Nanobody variants against the preprotein translocase subunit SecB

The starting design is a 117-residue nanobody (VHH) that sits across strand, helix and loop residues of SecB from Bacillota. All structures here are computational predictions, and each outcome is calculated from the modelled interface rather than measured.

Target sequence: MSILRFNGYKVQEMAYKRNAHYQPAKKQIELDPKITTKIDITDNDINITLTVMIGSLEKGSMPFQVRCSIIGNFTYNPVEDNTNIGIDTFVRRNAVAILYPYARAIIATLTTTSNEFPGYNMPTINVAKLLTQDDSN

Starting design: QVQLAESGGGLVQPGGSLRLSCSASGGSFQLYYMGWYRQAPGKQRELVASIDELLDGYTNYADSVKGRFTISRDNVEKRVYLEMNNLKPEDTAVYYCNAGTLTDEYWGQGTQVTVSS

Here is the predicted structure of the unmutated complex.
């Protein structure tokens, strides 16, 4: 029995919208993801809503907007946790790290299937920092 | 490119208080992590406190500072603060502001905090 059990996720929203007002430019377009989380812990039950938005429909600046929102469910097992660092730190880091790759896969799929632009791959660097604490000491 | 600037360090007596401030400038990058590290002479740099937006704004503190230090963040002004109360000689160190985007990590130049009678 692990300290944190992943019980799966559900997609709340996944959408790709082409920007009809896009004014093509010859310069490169910077597609920085905007990521938000909502983490709800009730006793040992953890629900994480991870929302990703890339691009924009505002004026002609971006060719598209893609959105993904997923809800992950986890169970914390305090009997297996022999640390007193607290459920909040350990659980939050590991749960977000588990859920993030699924959102990454959905975003890559949505952008790839547009048949107009290359697929977008979200970076993994912050996820690695969440998982590897001993090596960074 | 993000630039971090610390302020608020200085010399204080044991039991005293200081407030560190760090401002981020240099573009429109989203900062998901902001925090404070410290390094005493001959020791490794250690986390003091952090706010992590990928963790729904969760704050984390080193055990040695819990109850004495408070981290807070102003997302509009892109500032992070460290309120340090009941300072002890072992808190003497250079304090570094740390912040990160999804791809890059940034450090300030550091501000000296000295706790001495």
């Amino acid at each position: 029995m692990s300290i944190l059990r992943f019980n799966g996720y559900k997609v709340q929203e996944m959408a790709y919208k082409r920007n009809a007002h896009y004014q093509p430019a010859k310069k490169q377009i910077e597609l920085d993801p905007k990521i938000t989380t909502k983490i709800d812990i009730t006793d040992n039950d953890i629900n994480i809503t991870l929302t990703v938005m890339i691009g924009s429909l505002e004026k002609g600046s971006m060719p598209f907007q893609v959105r993904c929102s997923i809800i992950g469910n986890f169970t914390y097992n305090p009997v297996e946790d022999n640390t007193n660092i607290g459920i909040d730190t350990f659980v939050r880091r590991n749960a977000v790290a588990i859920l993030y790759p699924y959102a990454r896969a959905i975003i890559a799929t949505l952008t790839t299937t547009s048949n107009e632009f290359p697929g977008y791959n979200m970076p993994t660097i912050n996820v690695a920092k969440l998982l590897t604490q001993d090596d960074s000491n | 490119q993000v630039q971090l600037a610390e302020s608020g360090g200085g010399l204080v007596q044991p039991g005293g208080s200081l407030r560190l401030s760090c401002s981020a400038s240099g573009g429109s990058f989203q900062l998901y992590y902001m925090g404070w590290y410290r390094q005493a002479p001959g020791k490794q740099r250690e986390l003091v406190a952090s706010i992590d937006e990928l963790l729904d704004g969760y704050t984390n503190y080193a055990d040695s500072v819990k109850g004495r230090f408070t981290i807070s963040r102003d997302n509009v002004e892109k500032r992070v603060y460290l309120e340090m109360n009941n300072l002890k000689p072992e808190d003497t160190a250079v304090y570094y502001c740390n912040a990160g985007t999804l791809t890059d990590e940034y450090w300030g130049q550091g501000t000296q905090v000295t706790v001495s009678s």

Numbering is sequential along each chain rather than by an antibody scheme, and residues belong to the binder unless labelled as target. CDR2 lies between the target strand around I35 to I39 and the target helix around T89 to V96. In CDR1, Y32 hydrogen-bonds to the backbone of target P33 and I35, while CDR3 reaches target P123 and K129. Each variant is made from, and compared with, the parent sequence, meaning the best design so far.

1. L54M/D56E changes CDR2, where L54 rests against target I35 and D56 lies along target T37, K38 and I39, hydrogen-bonding to the backbone of the last. Assuming the binder acquires both mutations, the complex is predicted to be far less stable. No reliable pose emerges, possibly because the longer side chains fit poorly against the strand.

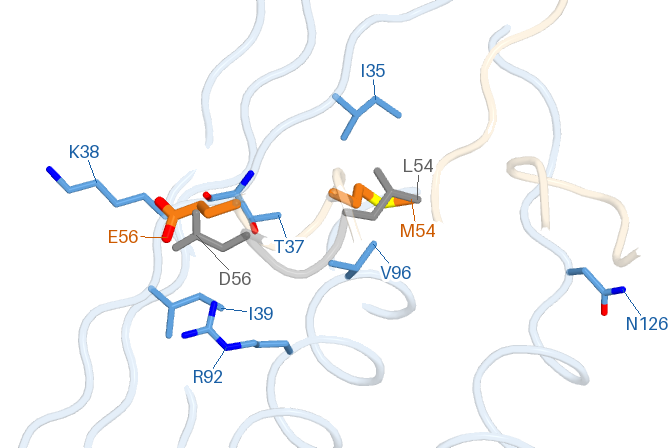
L54M/D56E near target I35, T37, K38 and I39, with old side chains gray, new ones orange and target residues blue. Dashes in these pictures mark polar contacts in a single prediction; the text goes by what most predictions agree on, which may be fewer bonds.

2. D56E/L102I lengthens the same strand-facing aspartate and reshapes L102, which touches target P33, I35 and P123. For this pair, predicted binding worsens sharply. The binder cannot be placed with confidence. D56E is common to both variants so far, which casts suspicion on it without isolating it.

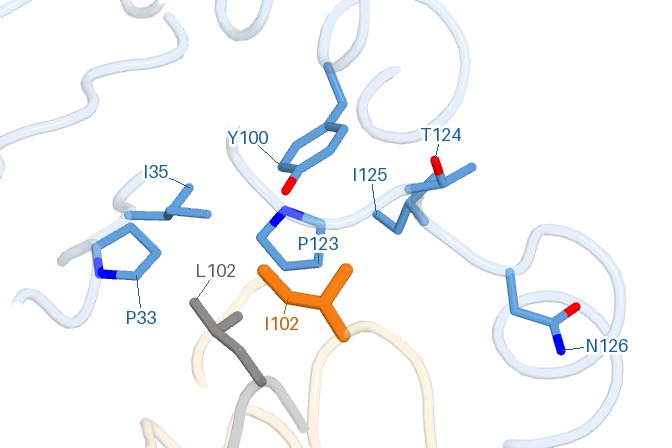
L102I among target P33, I35, Y100 and P123.

3. Y33W/D56H enlarges Y33, which only grazes target K129, and puts a ring where D56 meets target T37 to I39. Were the binder to take on these mutations, the expected result would be a large loss of binding. The pose is uncertain. Histidine may be unable to reproduce the aspartate's hydrogen bond to the target backbone.

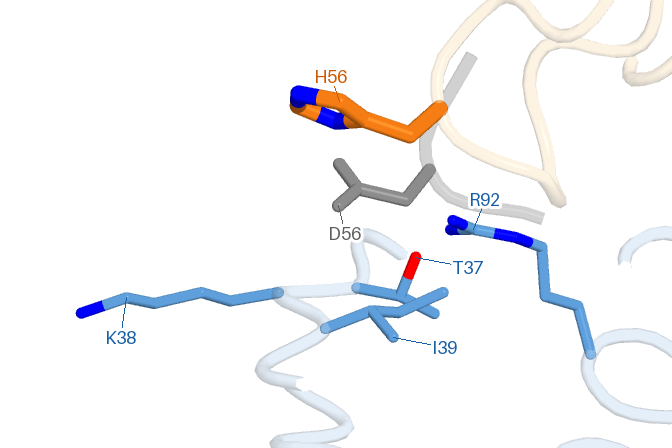
D56H beside target T37, K38, I39 and R92.

4. L55F/Y58E alters the helix-facing residues. L55 nestles against target R92, R93, V96 and L130, while Y58 covers target D88, T89 and R92 and hydrogen-bonds to that threonine. Against SecB, the pair makes for a far worse predicted binder. No dependable pose is found. Phenylalanine may crowd the leucine's site, and glutamate trades a broad ring for a negative charge near target D88.

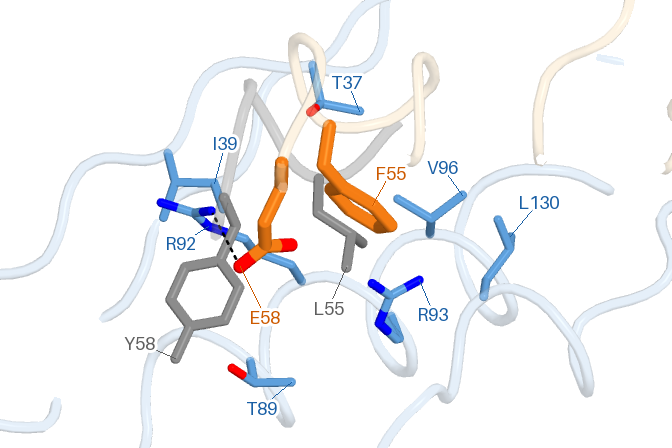
L55F/Y58E with target T89, R92, R93, V96 and L130.

5. F29S/L55F combines the same replacement of the helix-packing leucine with a serine at F29, which just brushes target D32. In the prediction, this variant looks like a much worse binder than the parent sequence. Its placement is unresolved. Since F29 makes so little contact, L55F is the likelier cause.

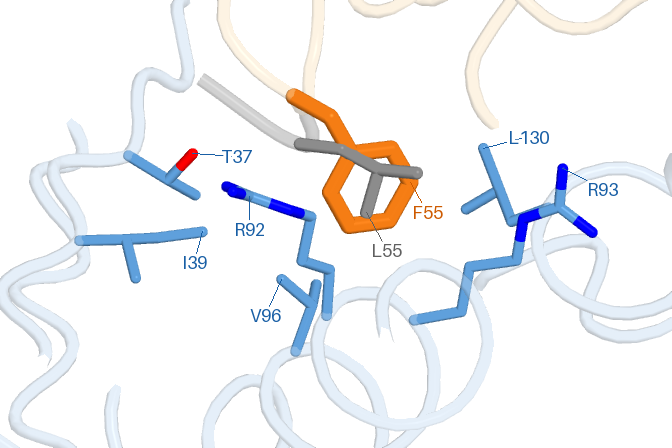
L55F near target R92, R93, V96 and L130.

6. Y33H/Y58R replaces the tyrosine that skims target K129 and the one lying over target D88, T89 and R92. With these mutations, the complex is expected to be much less stable. There is no trustworthy pose to inspect. Arginine might be repelled by target R92, although both charges have now fared badly at position 58, suggesting that loss of the ring matters more.

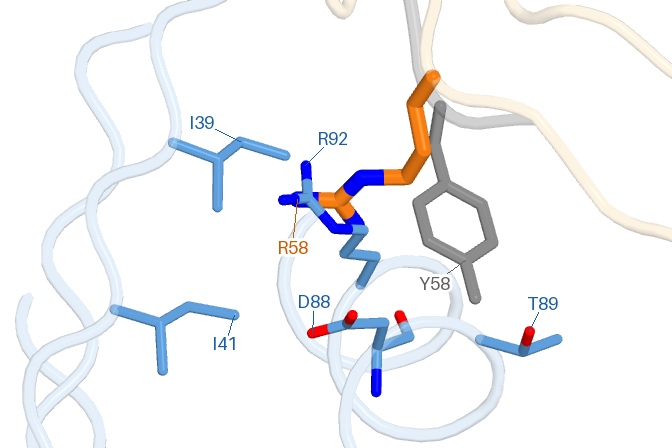
Y58R laid onto the parent's pose, near target D88, T89 and R92.

7. D52G/L102R removes a side chain that lightly touches target L130 and puts a charge where L102 meets target P33, I35 and P123. The computed consequence is that binding worsens greatly. No convincing arrangement appears. Arginine plausibly suits this nonpolar patch poorly, and glycine may also loosen CDR2.

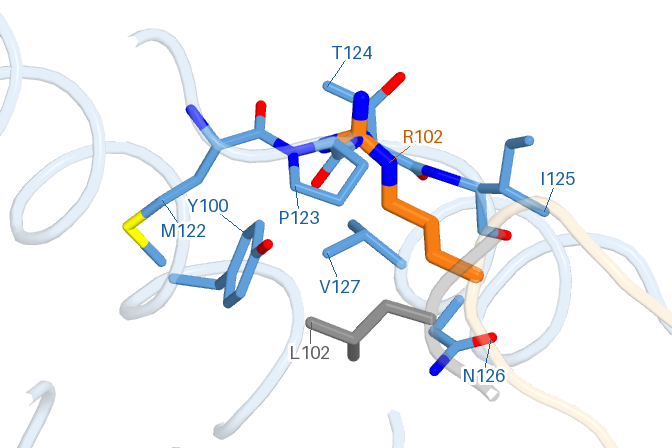
L102R laid onto the parent's pose, near target Y100, P123, I125 and N126.

8. F29A/Y58F trims F29, in marginal contact with target D32, and removes the hydroxyl from Y58, which hydrogen-bonds to target T89. Were the binder to take on both, the result would be a large improvement in predicted binding, and this variant becomes the parent sequence. A29 still grazes target D32, and F58 keeps the packing on target D88, T89 and R92 without the hydrogen bond. Elsewhere, L102 gains a backbone-to-backbone hydrogen bond with target N126. The ring appears sufficient at position 58, and the binder may settle slightly differently, but neither mutation can be credited alone.

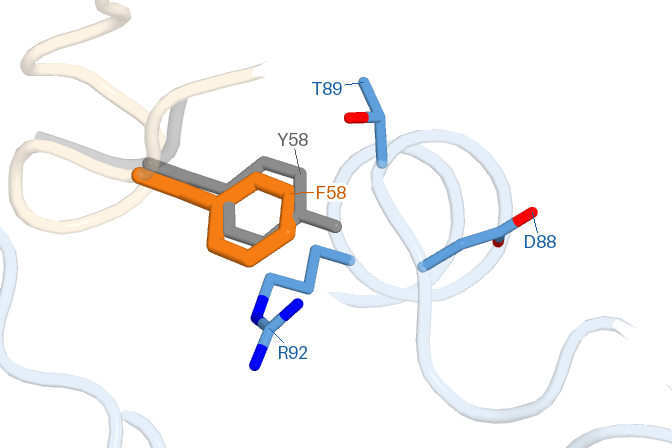
Y58F beside target D88, T89 and R92.

9. G100A/L102F adds bulk in CDR3. G100 has no lasting target contact, whereas L102 now sits against target I35, P123 and I125 and bonds to target N126. Against this target, the pair makes for a worse predicted binder. F102 touches target P33, I35 and P123 but gives up target I125 and N126. Y32 loses its hold on target P33 and I35, although Q30 gains a hydrogen bond to the latter's backbone. The added bulk may displace Y32 from the patch it shares with position 102.

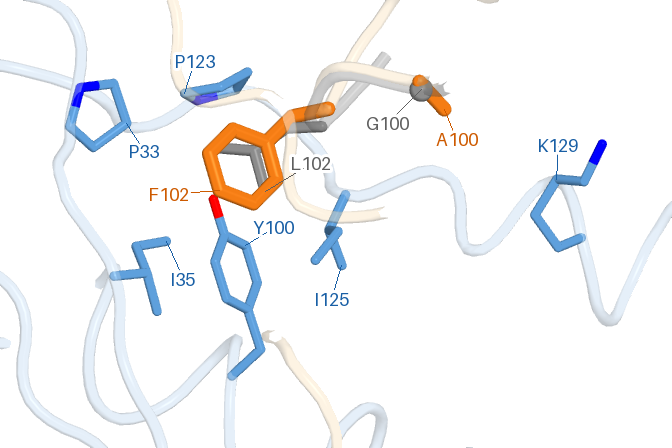
G100A/L102F with target P33, I35, P123 and I125.

10. L102I/T103S moves the branch point of the side chain on target I35, P123 and I125, and shrinks T103, which leans on target P123. The modelled variant looks like neither a better nor a worse binder than the parent sequence, which is retained. I102 keeps the leucine's contacts and adds target Y100, while S103 only skims target P123, T124 and N126. Small gains and losses may cancel. Isoleucine is tolerated here, which points further toward D56E as the problem in variant 2.

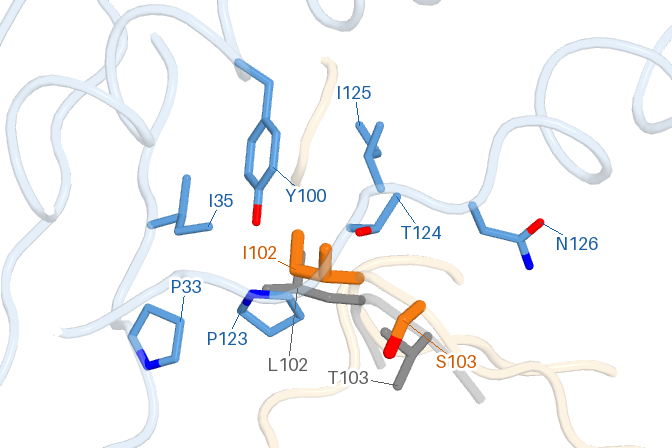
L102I/T103S among target I35, Y100, P123, I125 and N126.

11. L54Y/L102V changes two leucines that both touch target I35, enlarging the first and shortening the second. Assuming the binder acquires them, the computed complex will be far less stable. The binder has no well-defined position. Tyrosine may be too large beside the strand, or valine too short to span the patch around target P123 and I125.

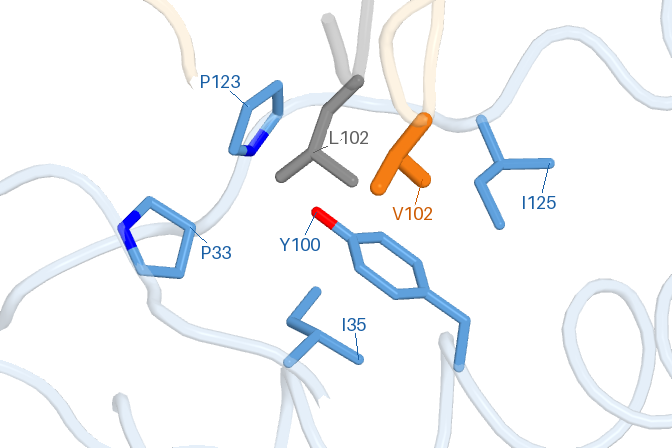
L102V near target P33, I35, P123 and I125.

12. S28N/F58W replaces S28, which hydrogen-bonds to target E30, and enlarges the ring on target D88, T89 and R92. With this pair, predicted binding improves, and both mutations join the parent sequence. N28 loses the serine's bond and only brushes target D32 and K34. W58 keeps the ring's contacts and restores a hydrogen bond to target T89, while L102 slips off target I125. An indole offers both a broad face and a hydrogen-bond donor, a plausible source of the gain, though its effect is not separated from that of S28N.

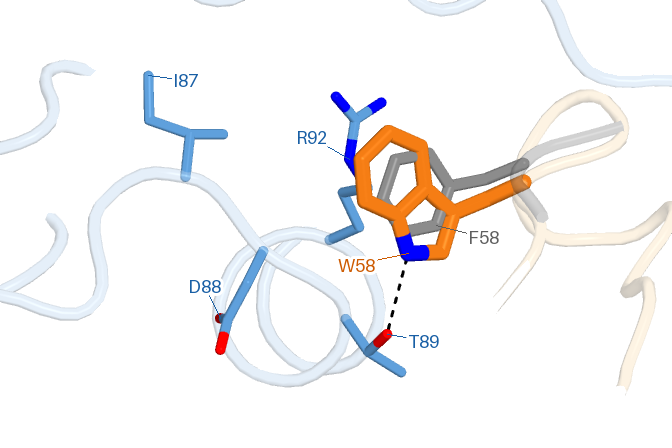
F58W beside target I87, D88, T89 and R92.

13. L55Y/D56R puts a ring where L55 meets target R92, R93 and V96, and reverses the charge of D56 along target T37 to I39. Were the binder to adopt both, a large loss of binding would be expected. No reliable pose results. Arginine may be too long and unfavorably close to target K38, and tyrosine may crowd the helix as suggested for phenylalanine.

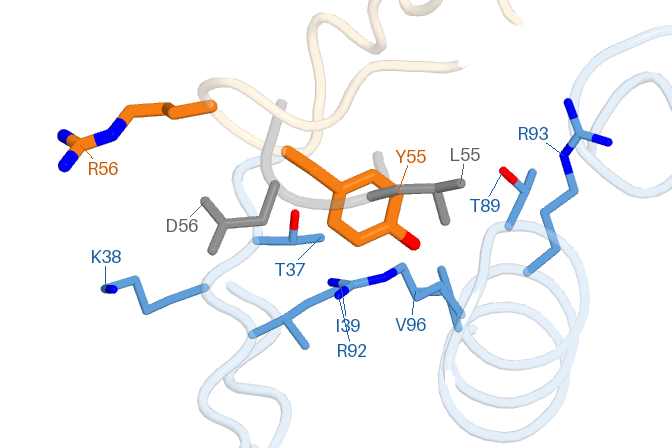
L55Y/D56R laid onto the parent's pose, with target T37, K38, I39, R92, R93 and V96.

14. Q30N/D56V shortens Q30, whose backbone hydrogen-bonds to target D32, and makes the strand-facing D56 nonpolar. Against SecB, these mutations make for a far worse binder in the prediction. The binding geometry is unresolved. Valine's side chain cannot hydrogen-bond to the backbone of target I39, which seems a likelier explanation than the conservative change at position 30.

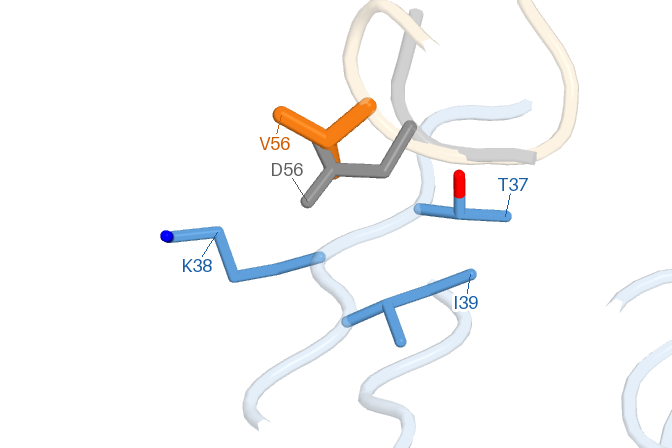
D56V laid onto the parent's pose, beside target T37, K38 and I39.

15. D52Y/E105D enlarges D52, barely in reach of target L130, and shortens E105, which forms a salt bridge with target K129. As modelled, the variant looks like a much worse binder than the parent sequence. Y52 packs against target L130, but D105 has no persistent target contact. Hydrogen bonds from Q30, E53 and W58 to target D32, T37 and T89, respectively, disappear, while Q30, L55 and L102 gain contacts with target K34, R92 and I125. Aspartate is probably too short for the salt bridge, and tyrosine may shift CDR2.

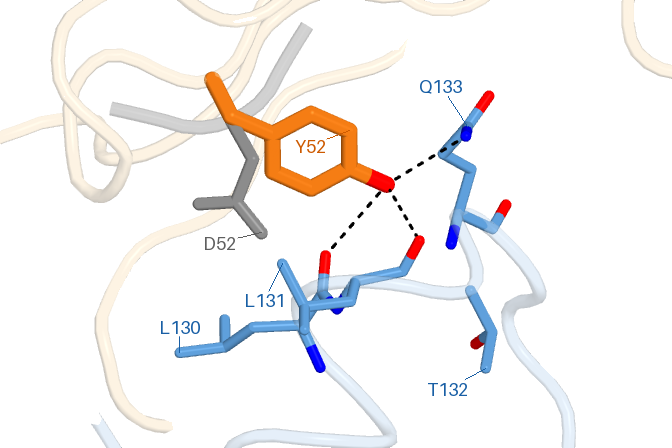
D52Y near target L130, L131, T132 and Q133.

16. L55Y/D104I replaces the leucine on target R92, R93 and V96, along with D104, which makes no consistent target contact. If the binder acquires this pair, the complex is predicted to be far less stable. It cannot be placed with any certainty. Every variant with an aromatic residue at position 55 shares this result, suggesting limited room against the helix.

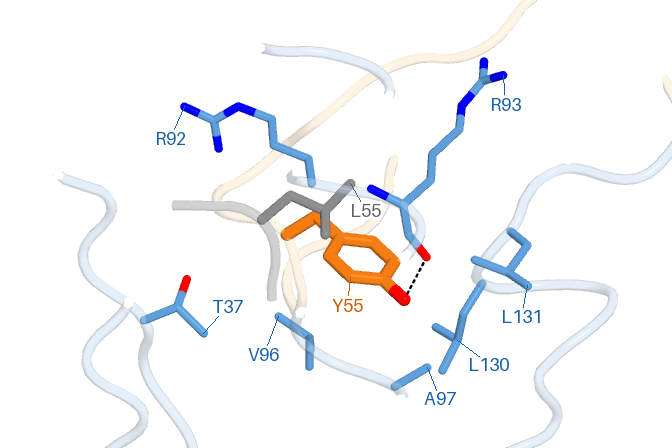
L55Y among target R92, R93, V96 and L130.

The best design overall carries S28N/F29A/Y58W. It is predicted to bind far better than the starting design, and its interface is modelled with moderate confidence.

Final design: QVQLAESGGGLVQPGGSLRLSCSASGGNAQLYYMGWYRQAPGKQRELVASIDELLDGWTNYADSVKGRFTISRDNVEKRVYLEMNNLKPEDTAVYYCNAGTLTDEYWGQGTQVTVSS

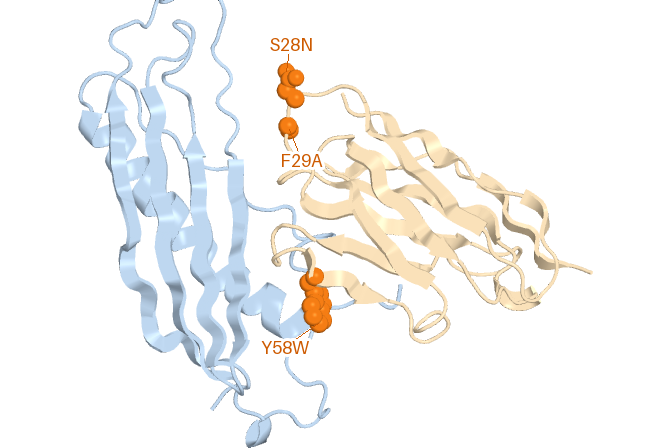
The whole final complex, with the target pale blue, the binder pale orange and the side chains of S28N/F29A/Y58W as orange spheres.

Because the mutations come in pairs, preferences at single positions are inferences. The predictions favor an interface centered on CDR2, with leucine at 54 against target I35 and L130, leucine at 55 against the target helix, and aspartate at 56 bonding to the backbone of target I39. Position 58 is best filled by an aromatic ring over target D88, T89 and R92, with tryptophan in the best design, alongside asparagine at 28 and alanine at 29 on the edge of the interface.

Around this core, the predictions favor Y32 bonding to the target backbone, leucine or isoleucine at 102 on target I35 and P123, and a glutamate at 105 long enough to reach target K129. They disfavor methionine or tyrosine at 54, aromatic rings at 55, charge at 58 and every replacement tried at 56, even glutamate. Variants with phenylalanine, arginine or valine at 102, or with changes at Y33 or D52, are also predicted to bind less well, though their partner mutations may share the blame.